Nanobody swaps against a TfoX N-terminal domain-containing protein

The binder covers a patch of strands and loops where methionines and aromatic side chains lie among charged residues. This surface belongs to a TfoX N-terminal domain-containing protein from the Terrabacteria group, and the sequence used may be just one domain of it. All structures and binding outcomes here are computed, not measured.

Target: MNGDGSALADRVRALLTAHSTREVPMFGGLSFMVDEKMVVSVRPGAELLAHVDPERSPHLVTLPGARPAEMGAGRAMGPGWISVSADVIEDDERLAFWVGEAVEYVGNR

Starting nanobody: QVQLQESGGGLVQAGGSLRLSCTTSGFTSGIIALSWFRQAPGEEREFVGAILWRADSTDYADSVKGRFTISRDNAKNTFYLQMNSLKTEDTAVYYCAAGRELPTRSGRNVDYWGQGTQVTVSS

In silico complex, binder last:
């Protein structure tokens, strides 16, 4: 993980201290796992991939910096998989919002 | 119901190639990843590689990177593991796996496992 991704990873880690988490490098990023389910992944370029409730996805994908996640080949990963741009999540409250959405979804799956 | 069936295993000499197939059925919209794992006798199951179901993104264990390639044929509901430059340490039972989560290297978040196919690499 390069410098920008490393800083984002530190911030995500700090938001997850209340949880038993595992950090797994995969698909070019660093994934944060709660109960063996991915909540967020820190991507190259400090973009965040979040796994959120698919029922909330149509609303969440409209928020600033959010878009349907694509990993390789330009194909979407499906409902509930959202990428959030680095510039938006430089704001600590925006990062906490997205991490919170993902963590809340763990309990529903 | 989700089913996974591996095929294509067998005996091959070191340096050779083999292609494994994983035929899938009953996949729901929630499945996002197919993974290959392997298990040698007396060892824990080991991650080999994975491909995201709806994308071409792949990831591989360091021990097989550059020698193994995962691909898919959606028309046949089949995923492949192309194994080149095989070594005796690649000898194992190979398992196809599928999940609703991004796969971890441990395989503890895998939802469905195939029955396995034996690959034996002789010197």
């Amino acid at each position: 993980m390069n410098g920008d991704g490393s800083a984002l990873a530190d911030r995500v880690r700090a938001l997850l201290t209340a949880h038993s988490t595992r950090e797994v490098p995969m698909f070019g990023g660093l994934s944060f796992m709660v109960d063996e389910k991915m909540v967020v992944s820190v991507r190259p370029g400090a973009e965040l991939l979040a796994h959120v409730d698919p029922e909330r996805s149509p609303h969440l994908v409209t928020l600033p910096g959010a878009r349907p996640a694509e990993m390789g080949a330009g194909r979407a990963m499906g409902p509930g998989w959202i990428s959030v741009s680095a510039d938006v999540i430089e704001d600590d409250e925006r990062l906490a919002f997205w991490v919170g959405e993902a963590v809340e979804y763990v309990g529903n799956r | 119901q989700v089913q996974l069936q591996e095929s294509g295993g067998g005996l091959v000499q070191a340096g050779g190639s083999l292609r494994l197939s994983c035929t899938t059925s009953g996949f729901t919209s929630g499945i996002i990843a197919l993974s290959w794992f392997r298990q040698a006798p007396g060892e824990e199951r080991e991650f080999v590689g994975a491909i995201l179901w709806r994308a071409d993104s792949t990831d591989y264990a360091d021990s097989v990177k550059g020698r193994f390639t995962i691909s898919r044929d959606n028309a046949k509901n089949t995923f492949y593991l192309q194994m080149n430059s095989l070594k005796t340490e690649d000898t194992a039972v190979y398992y196809c796996a599928a999940g609703r989560e991004l796969p971890t290297r441990s395989g503890r978040n895998v939802d469905y496992w195939g029955q396995g196919t034996q690959v034996t690499v002789s010197s």

Numbering runs sequentially along each chain, not by an antibody scheme. At the start, binder Ile32 in CDR1 touches target Trp81, and Leu52 in CDR2 meets target Phe27 and Met71. In CDR3, Leu102 lies against target Met26, Phe27, Met38 and Trp81, while Glu101 forms a salt bridge with target Arg109. Each candidate is built from, and compared with, the best binder so far, called the baseline.

1. The short version for R54F+S57T+P103D+G107P: likely worse binding. In the baseline, CDR2 Arg54 hydrogen-bonds to the backbone of target Ala76 and touches Met77. Binder Ser57 meets target Met71, CDR3 Pro103 meets target Phe27, and Gly107 has no lasting partner. The candidate cannot be placed reliably, so its contacts are unknown. A charged aspartate beside the Phe27 ring is one possible cost.

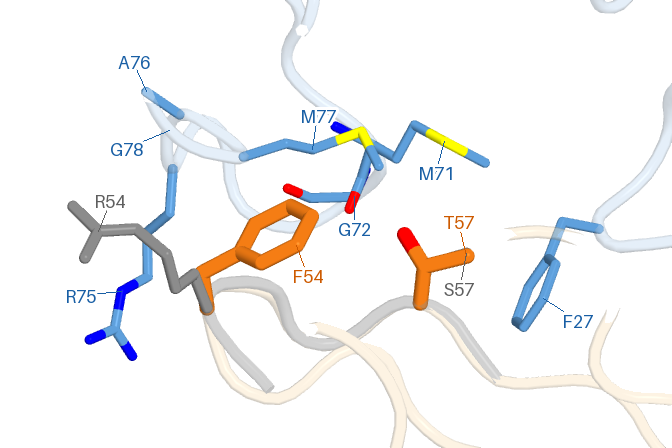
R54F+S57T laid onto the baseline pose near target Met71, Ala76 and Met77, with old side chains gray, new ones orange and target residues blue. Dashes in these pictures mark polar contacts in a single prediction; the text follows the consensus of the predictions, so the two can differ.

2. Note on I32L+S57T+P103L+G107P: predicted binding goes up. The pose shifts, and binder Leu32 reaches target Met71 and Met77 as well as Trp81. Binder Thr57 now meets target Met26, as does Leu103, whose backbone hydrogen-bonds to target Arg22. Binder Asp59 loses target Phe27, and Arg54 ends up beside target Arg75. Fuller hydrophobic packing plausibly outweighs these costs, though no swap is isolated. All four carry forward as the baseline.

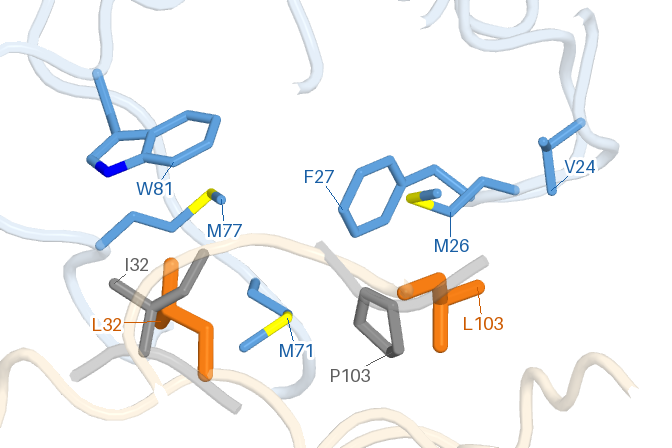
I32L+P103L with target Met26, Phe27, Met71, Met77 and Trp81.

3. L32V+L103R: a much worse binder, by prediction. No dependable pose emerges. The shorter valine may fail to span target Met71, Met77 and Trp81 as Leu32 does, while arginine brings a charge to where Leu103 rests against target Met26. Either could be responsible.

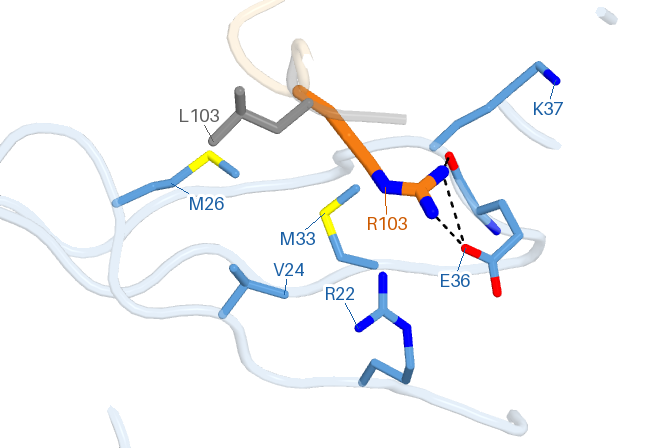
L103R with target Arg22, Met26, Met33 and Glu36.

4. If the binder undergoes L52M+L103Y, its complex with the target is expected to form about as readily. Binder Met52 keeps target Met71 but gives up Met26 and Phe27. Binder Tyr103 hydrogen-bonds to target Arg22, keeps Met26 and extends to Met33 and Glu36. Gains in CDR3 may offset losses in CDR2, and neither swap is kept.

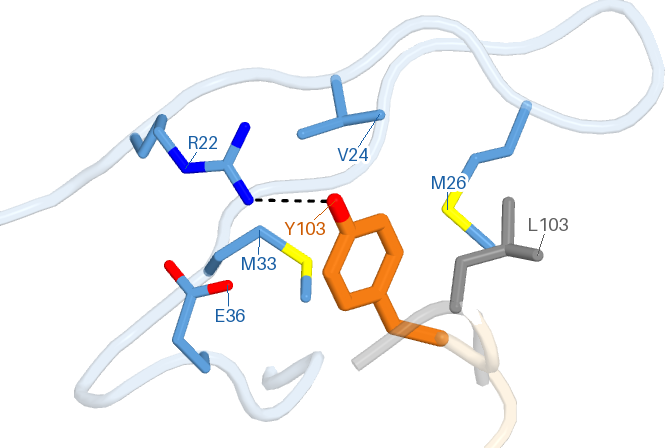
L103Y with target Arg22, Met26, Met33 and Glu36.

5. The short version for L102W+N109Q: likely far worse binding. Binder Leu102 sits among target Met26, Phe27, Met38, Met77 and Trp81, where tryptophan may be too bulky. Binder Asn109 hydrogen-bonds to the backbone of target Asp35 and Glu36, and glutamine's extra carbon could misalign that amide. With no trustworthy pose for the candidate, both explanations remain inferences.

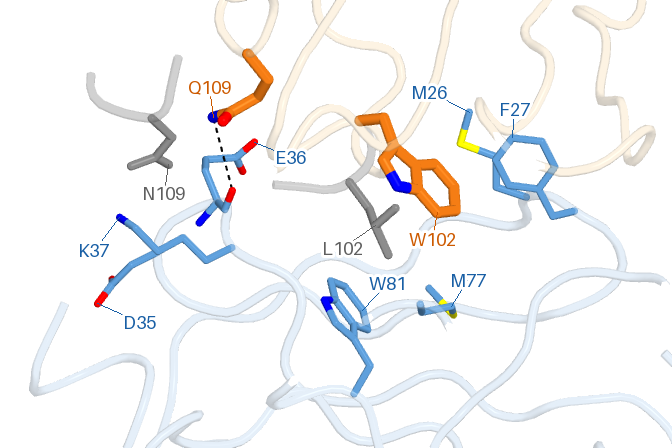
L102W+N109Q with target Met26, Phe27, Asp35, Glu36 and Trp81.

6. Note on R54N+A55G: modelled binding goes up. In CDR2, Arg54 lies against target Arg75, positive charge beside positive charge. Neutral Asn54 touches target Met71 instead, while binder Leu52 lets go of that methionine. Position 55 has no steady partner before or after. Relief of repulsion is a reasonable reading, although glycine's flexibility may contribute. Both swaps enter the baseline.

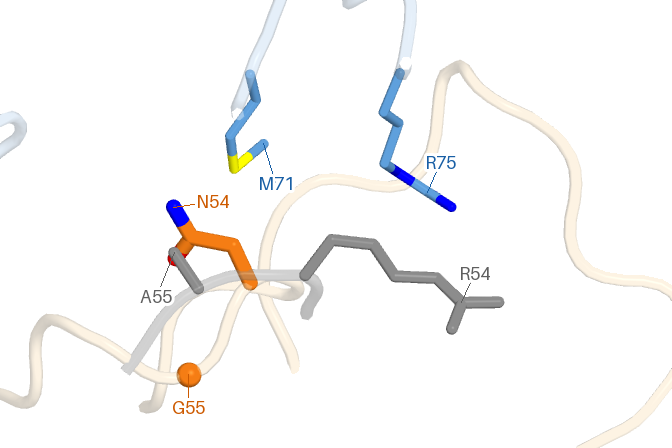
R54N+A55G with target Met71 and Arg75.

7. E101L+L103T: a far worse binder in the calculation, with no reliable placement. Binder Glu101 lies along target Lys37 and pairs with target Arg109, a salt bridge that leucine cannot make. Threonine at 103 also offers target Met26 less nonpolar surface than leucine does. Both losses may count.

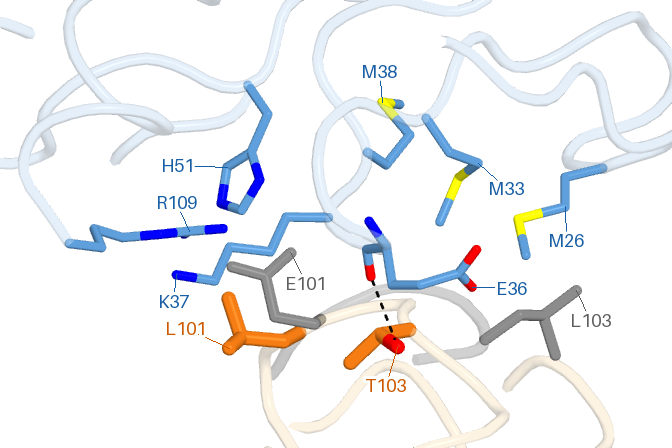
E101L+L103T with target Met26, Met33, Lys37 and Arg109.

8. With T57L+R105N, the complex is predicted to form much less readily. Binder position 57 moves from target Met26 to Phe27 and Met71, and CDR3 position 105 leaves target Arg22 and Glu36 for Met26. In the shifted pose, binder Phe47 and Ala50 gain contacts, but Ile31 loses its backbone hydrogen bond to target Arg75 and Leu32 loses target Met71. Removing the like-charge pairing with Arg22 apparently does not repay this rearrangement.

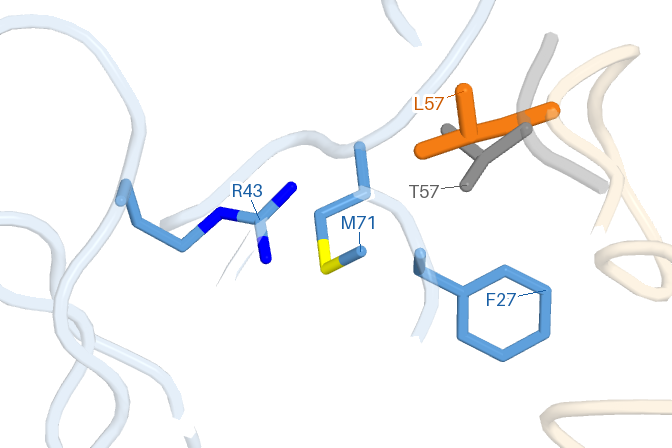
T57L, with the old binder laid onto the new pose, near target Phe27, Arg43 and Met71.

9. The short version for R105W+N109I: likely much worse binding. Binder Arg105 lies against target Arg22 and Glu36, and binder Asn109 hydrogen-bonds to target Lys37. The candidate finds no settled pose. Isoleucine's side chain cannot hydrogen-bond, and both replacements seem too hydrophobic for this charged stretch.

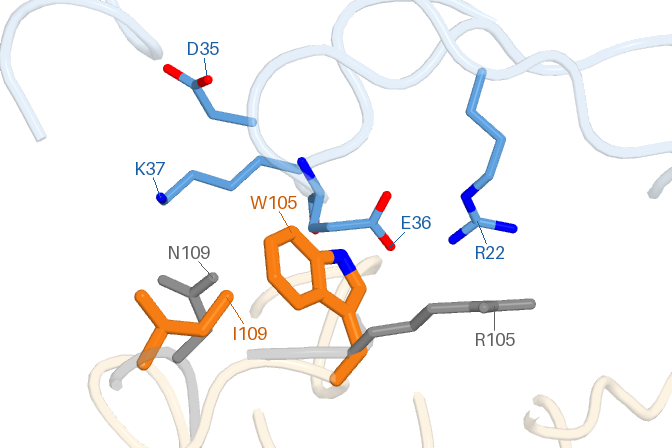
R105W+N109I laid onto the baseline pose near target Arg22, Asp35, Glu36 and Lys37.

10. Note on L32F+R100F+E101Y+R105H: predicted binding drops sharply, and the pose is unresolved. Tyrosine at 101 cannot keep the salt bridge to target Arg109, and phenylalanine at 32 may crowd target Met71, Met77 and Trp81. The binder also loses Arg100, which only grazes target His51 and Trp81, and Arg105, beside target Arg22 and Glu36. The effects of the four new rings cannot be separated.

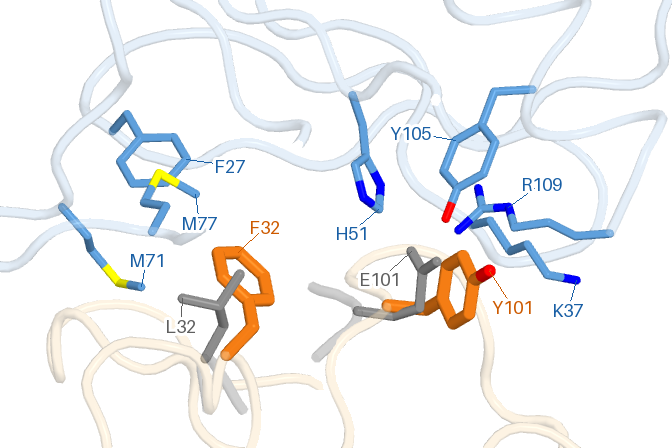
L32F+E101Y laid onto the baseline pose near target Lys37, Met71, Met77 and Arg109.

11. I31D+E101L: a much poorer predicted binder. CDR1 Ile31 hydrogen-bonds to target Arg75 through its backbone. An aspartate might seem to suit that neighbor, but no credible pose supports such a pairing. As in candidate 7, leucine removes the charge facing target Arg109, which makes E101L the common suspect without isolating it.

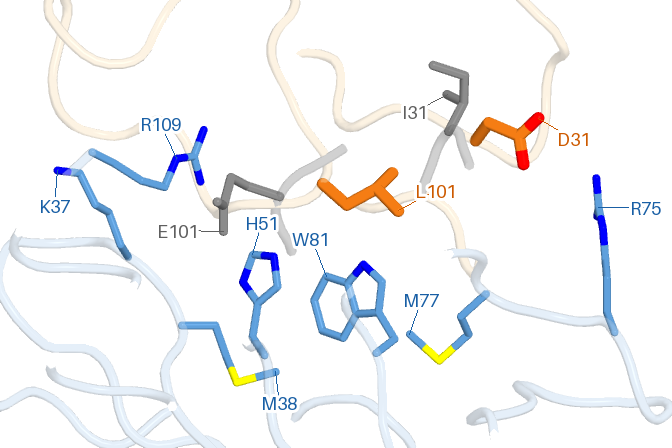
I31D+E101L with target Lys37, Arg75, Met77 and Arg109.

12. If the binder takes E101K+N109D, the complex is expected to form far less readily. The new contacts are undetermined, but lysine puts a positive charge where Glu101 meets target Lys37 and Arg109, which probably repels both. Aspartate replaces the neutral amide that hydrogen-bonds to Lys37, and may sit poorly near target Asp35 and Glu36.

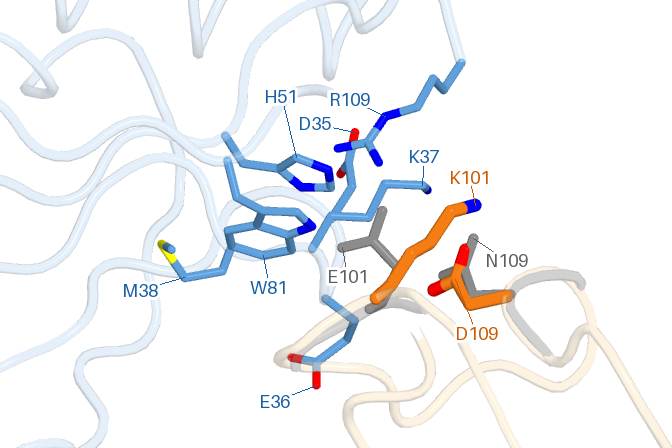
E101K+N109D laid onto the baseline pose near target Asp35, Glu36, Lys37 and Arg109.

13. The short version for S29D+L32I: likely far worse binding. CDR1 Ser29 only brushes target Arg75, Ala76 and Met77. L32I restores the starting residue, which in that design reaches target Trp81 but neither Met71 nor Met77. Leucine's shape may matter, or aspartate may disturb the loop. The candidate has no firm pose, and the old contacts do not fully explain so large a drop.

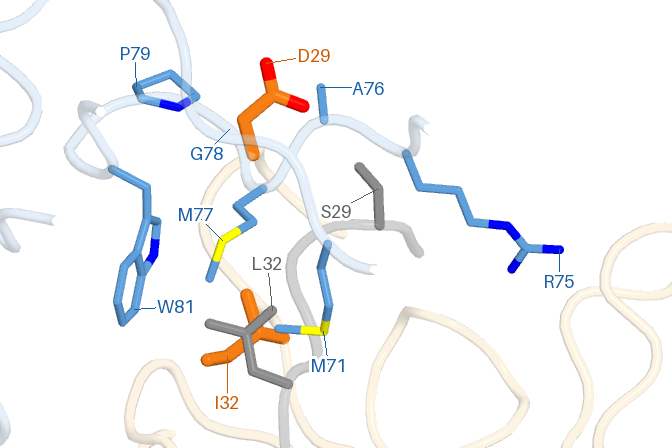
S29D+L32I with target Met71, Arg75, Met77 and Trp81.

14. Note on T28D+T57G: computed binding goes up. Binder Thr28 hydrogen-bonds through its backbone to target Arg75, whereas Asp28 only skims it and Ser29 takes over the bond. Binder Gly57 gives up target Met26 and lightly touches Pro25. Next door, Asp56 now rests against target Phe27 and makes a backbone-to-backbone hydrogen bond with it. The benefit seems to come through the neighbors, perhaps because glycine lets CDR2 approach more closely. Both swaps join the baseline.

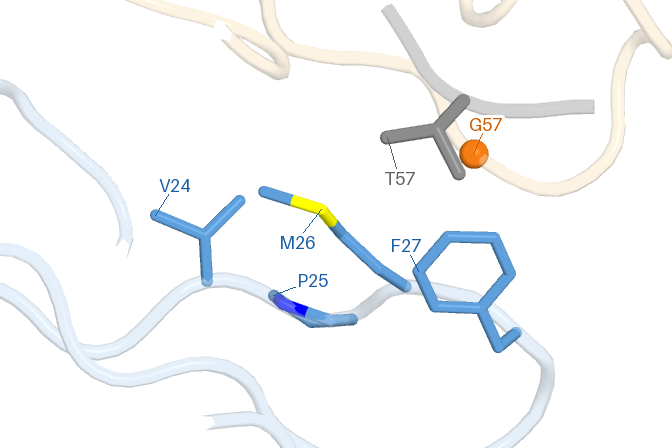
T57G with target Val24, Pro25, Met26 and Phe27.

15. L103N+R105K: a far worse binder, as modelled. Binder Asn103 touches target Val24, Met26 and Met33 but lacks Leu103's backbone bond to Arg22. Binder Lys105 leaves target Arg22 and Glu36 for Met26 and the Pro25 backbone. The pose shifts, and despite some new contacts, binder Asp56 loses its hold on target Phe27 and Leu52 loses Met26. Keeping a positive charge at 105 is not enough to preserve the arrangement here.

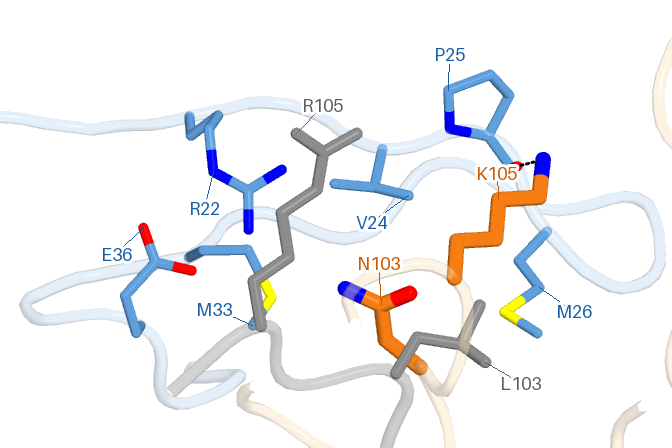
L103N+R105K with target Arg22, Pro25, Met26, Met33 and Glu36.

16. After L52K+L102Q, the complex is predicted to form much less readily. Both binder leucines cover target Met26 and Phe27, and Leu102 also reaches Met77 and Trp81. No convincing pose remains. Burying a charge and an amide against this nonpolar cluster would probably strip away their water with little in return.

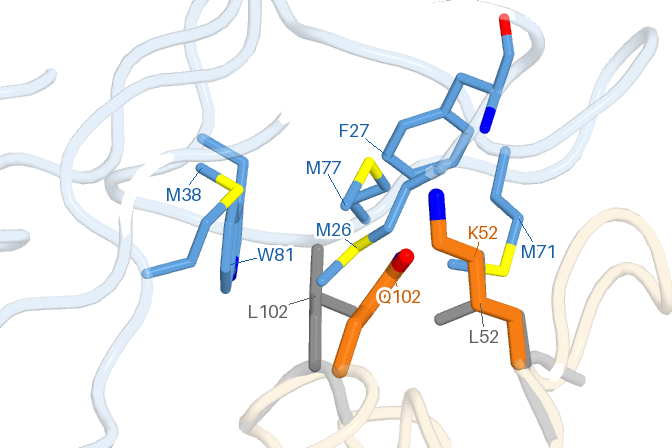
L52K+L102Q laid onto the baseline pose near target Met26, Phe27, Met77 and Trp81.

The best design overall is candidate 14, which differs from the start by T28D+I32L+R54N+A55G+S57G+P103L+G107P. It is predicted to bind far better than the starting nanobody, and its interface is modelled with confidence.

Final nanobody: QVQLQESGGGLVQAGGSLRLSCTTSGFDSGILALSWFRQAPGEEREFVGAILWNGDGTDYADSVKGRFTISRDNAKNTFYLQMNSLKTEDTAVYYCAAGRELLTRSPRNVDYWGQGTQVTVSS

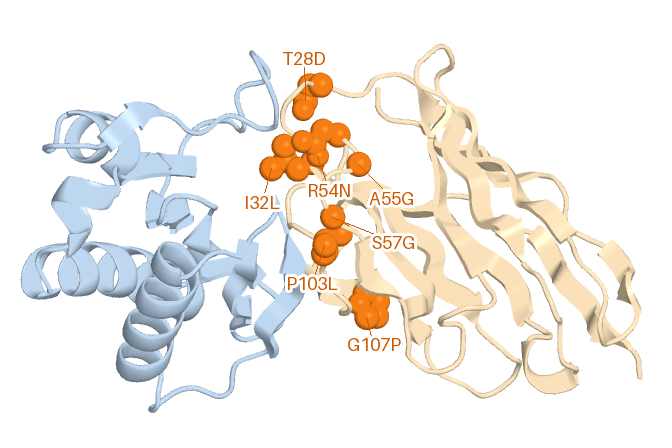
The whole final complex, with the target pale blue, the binder pale orange and the side chains that differ from the start as orange spheres.

The predictions favor medium-sized hydrophobic side chains over the target's Met26, Phe27, Met71, Met77 and Trp81. Leucines at binder positions 32, 52, 102 and 103 supply them, and methionine at 52 together with tyrosine at 103 does about as well.

Around this core, they favor matched polar groups. Binder Glu101 pairs with target Arg109, and binder Asp59 with target Arg22. Binder Thr104, Arg105 and Asn109 hydrogen-bond along target Asp35 and Glu36, and the CDR1 backbone holds target Arg75. In CDR2, a neutral residue at 54 and glycines at 55 and 57 accompany better predicted binding, with the Asp56 backbone meeting that of target Phe27.

Because swaps always come in groups, the cautions are inferences too. The predictions argue against removing the acid at binder position 101, reshaping Leu32, enlarging Leu102, placing charged or small polar side chains on the hydrophobic core, and replacing binder Arg105 or Asn109, even with close chemical relatives.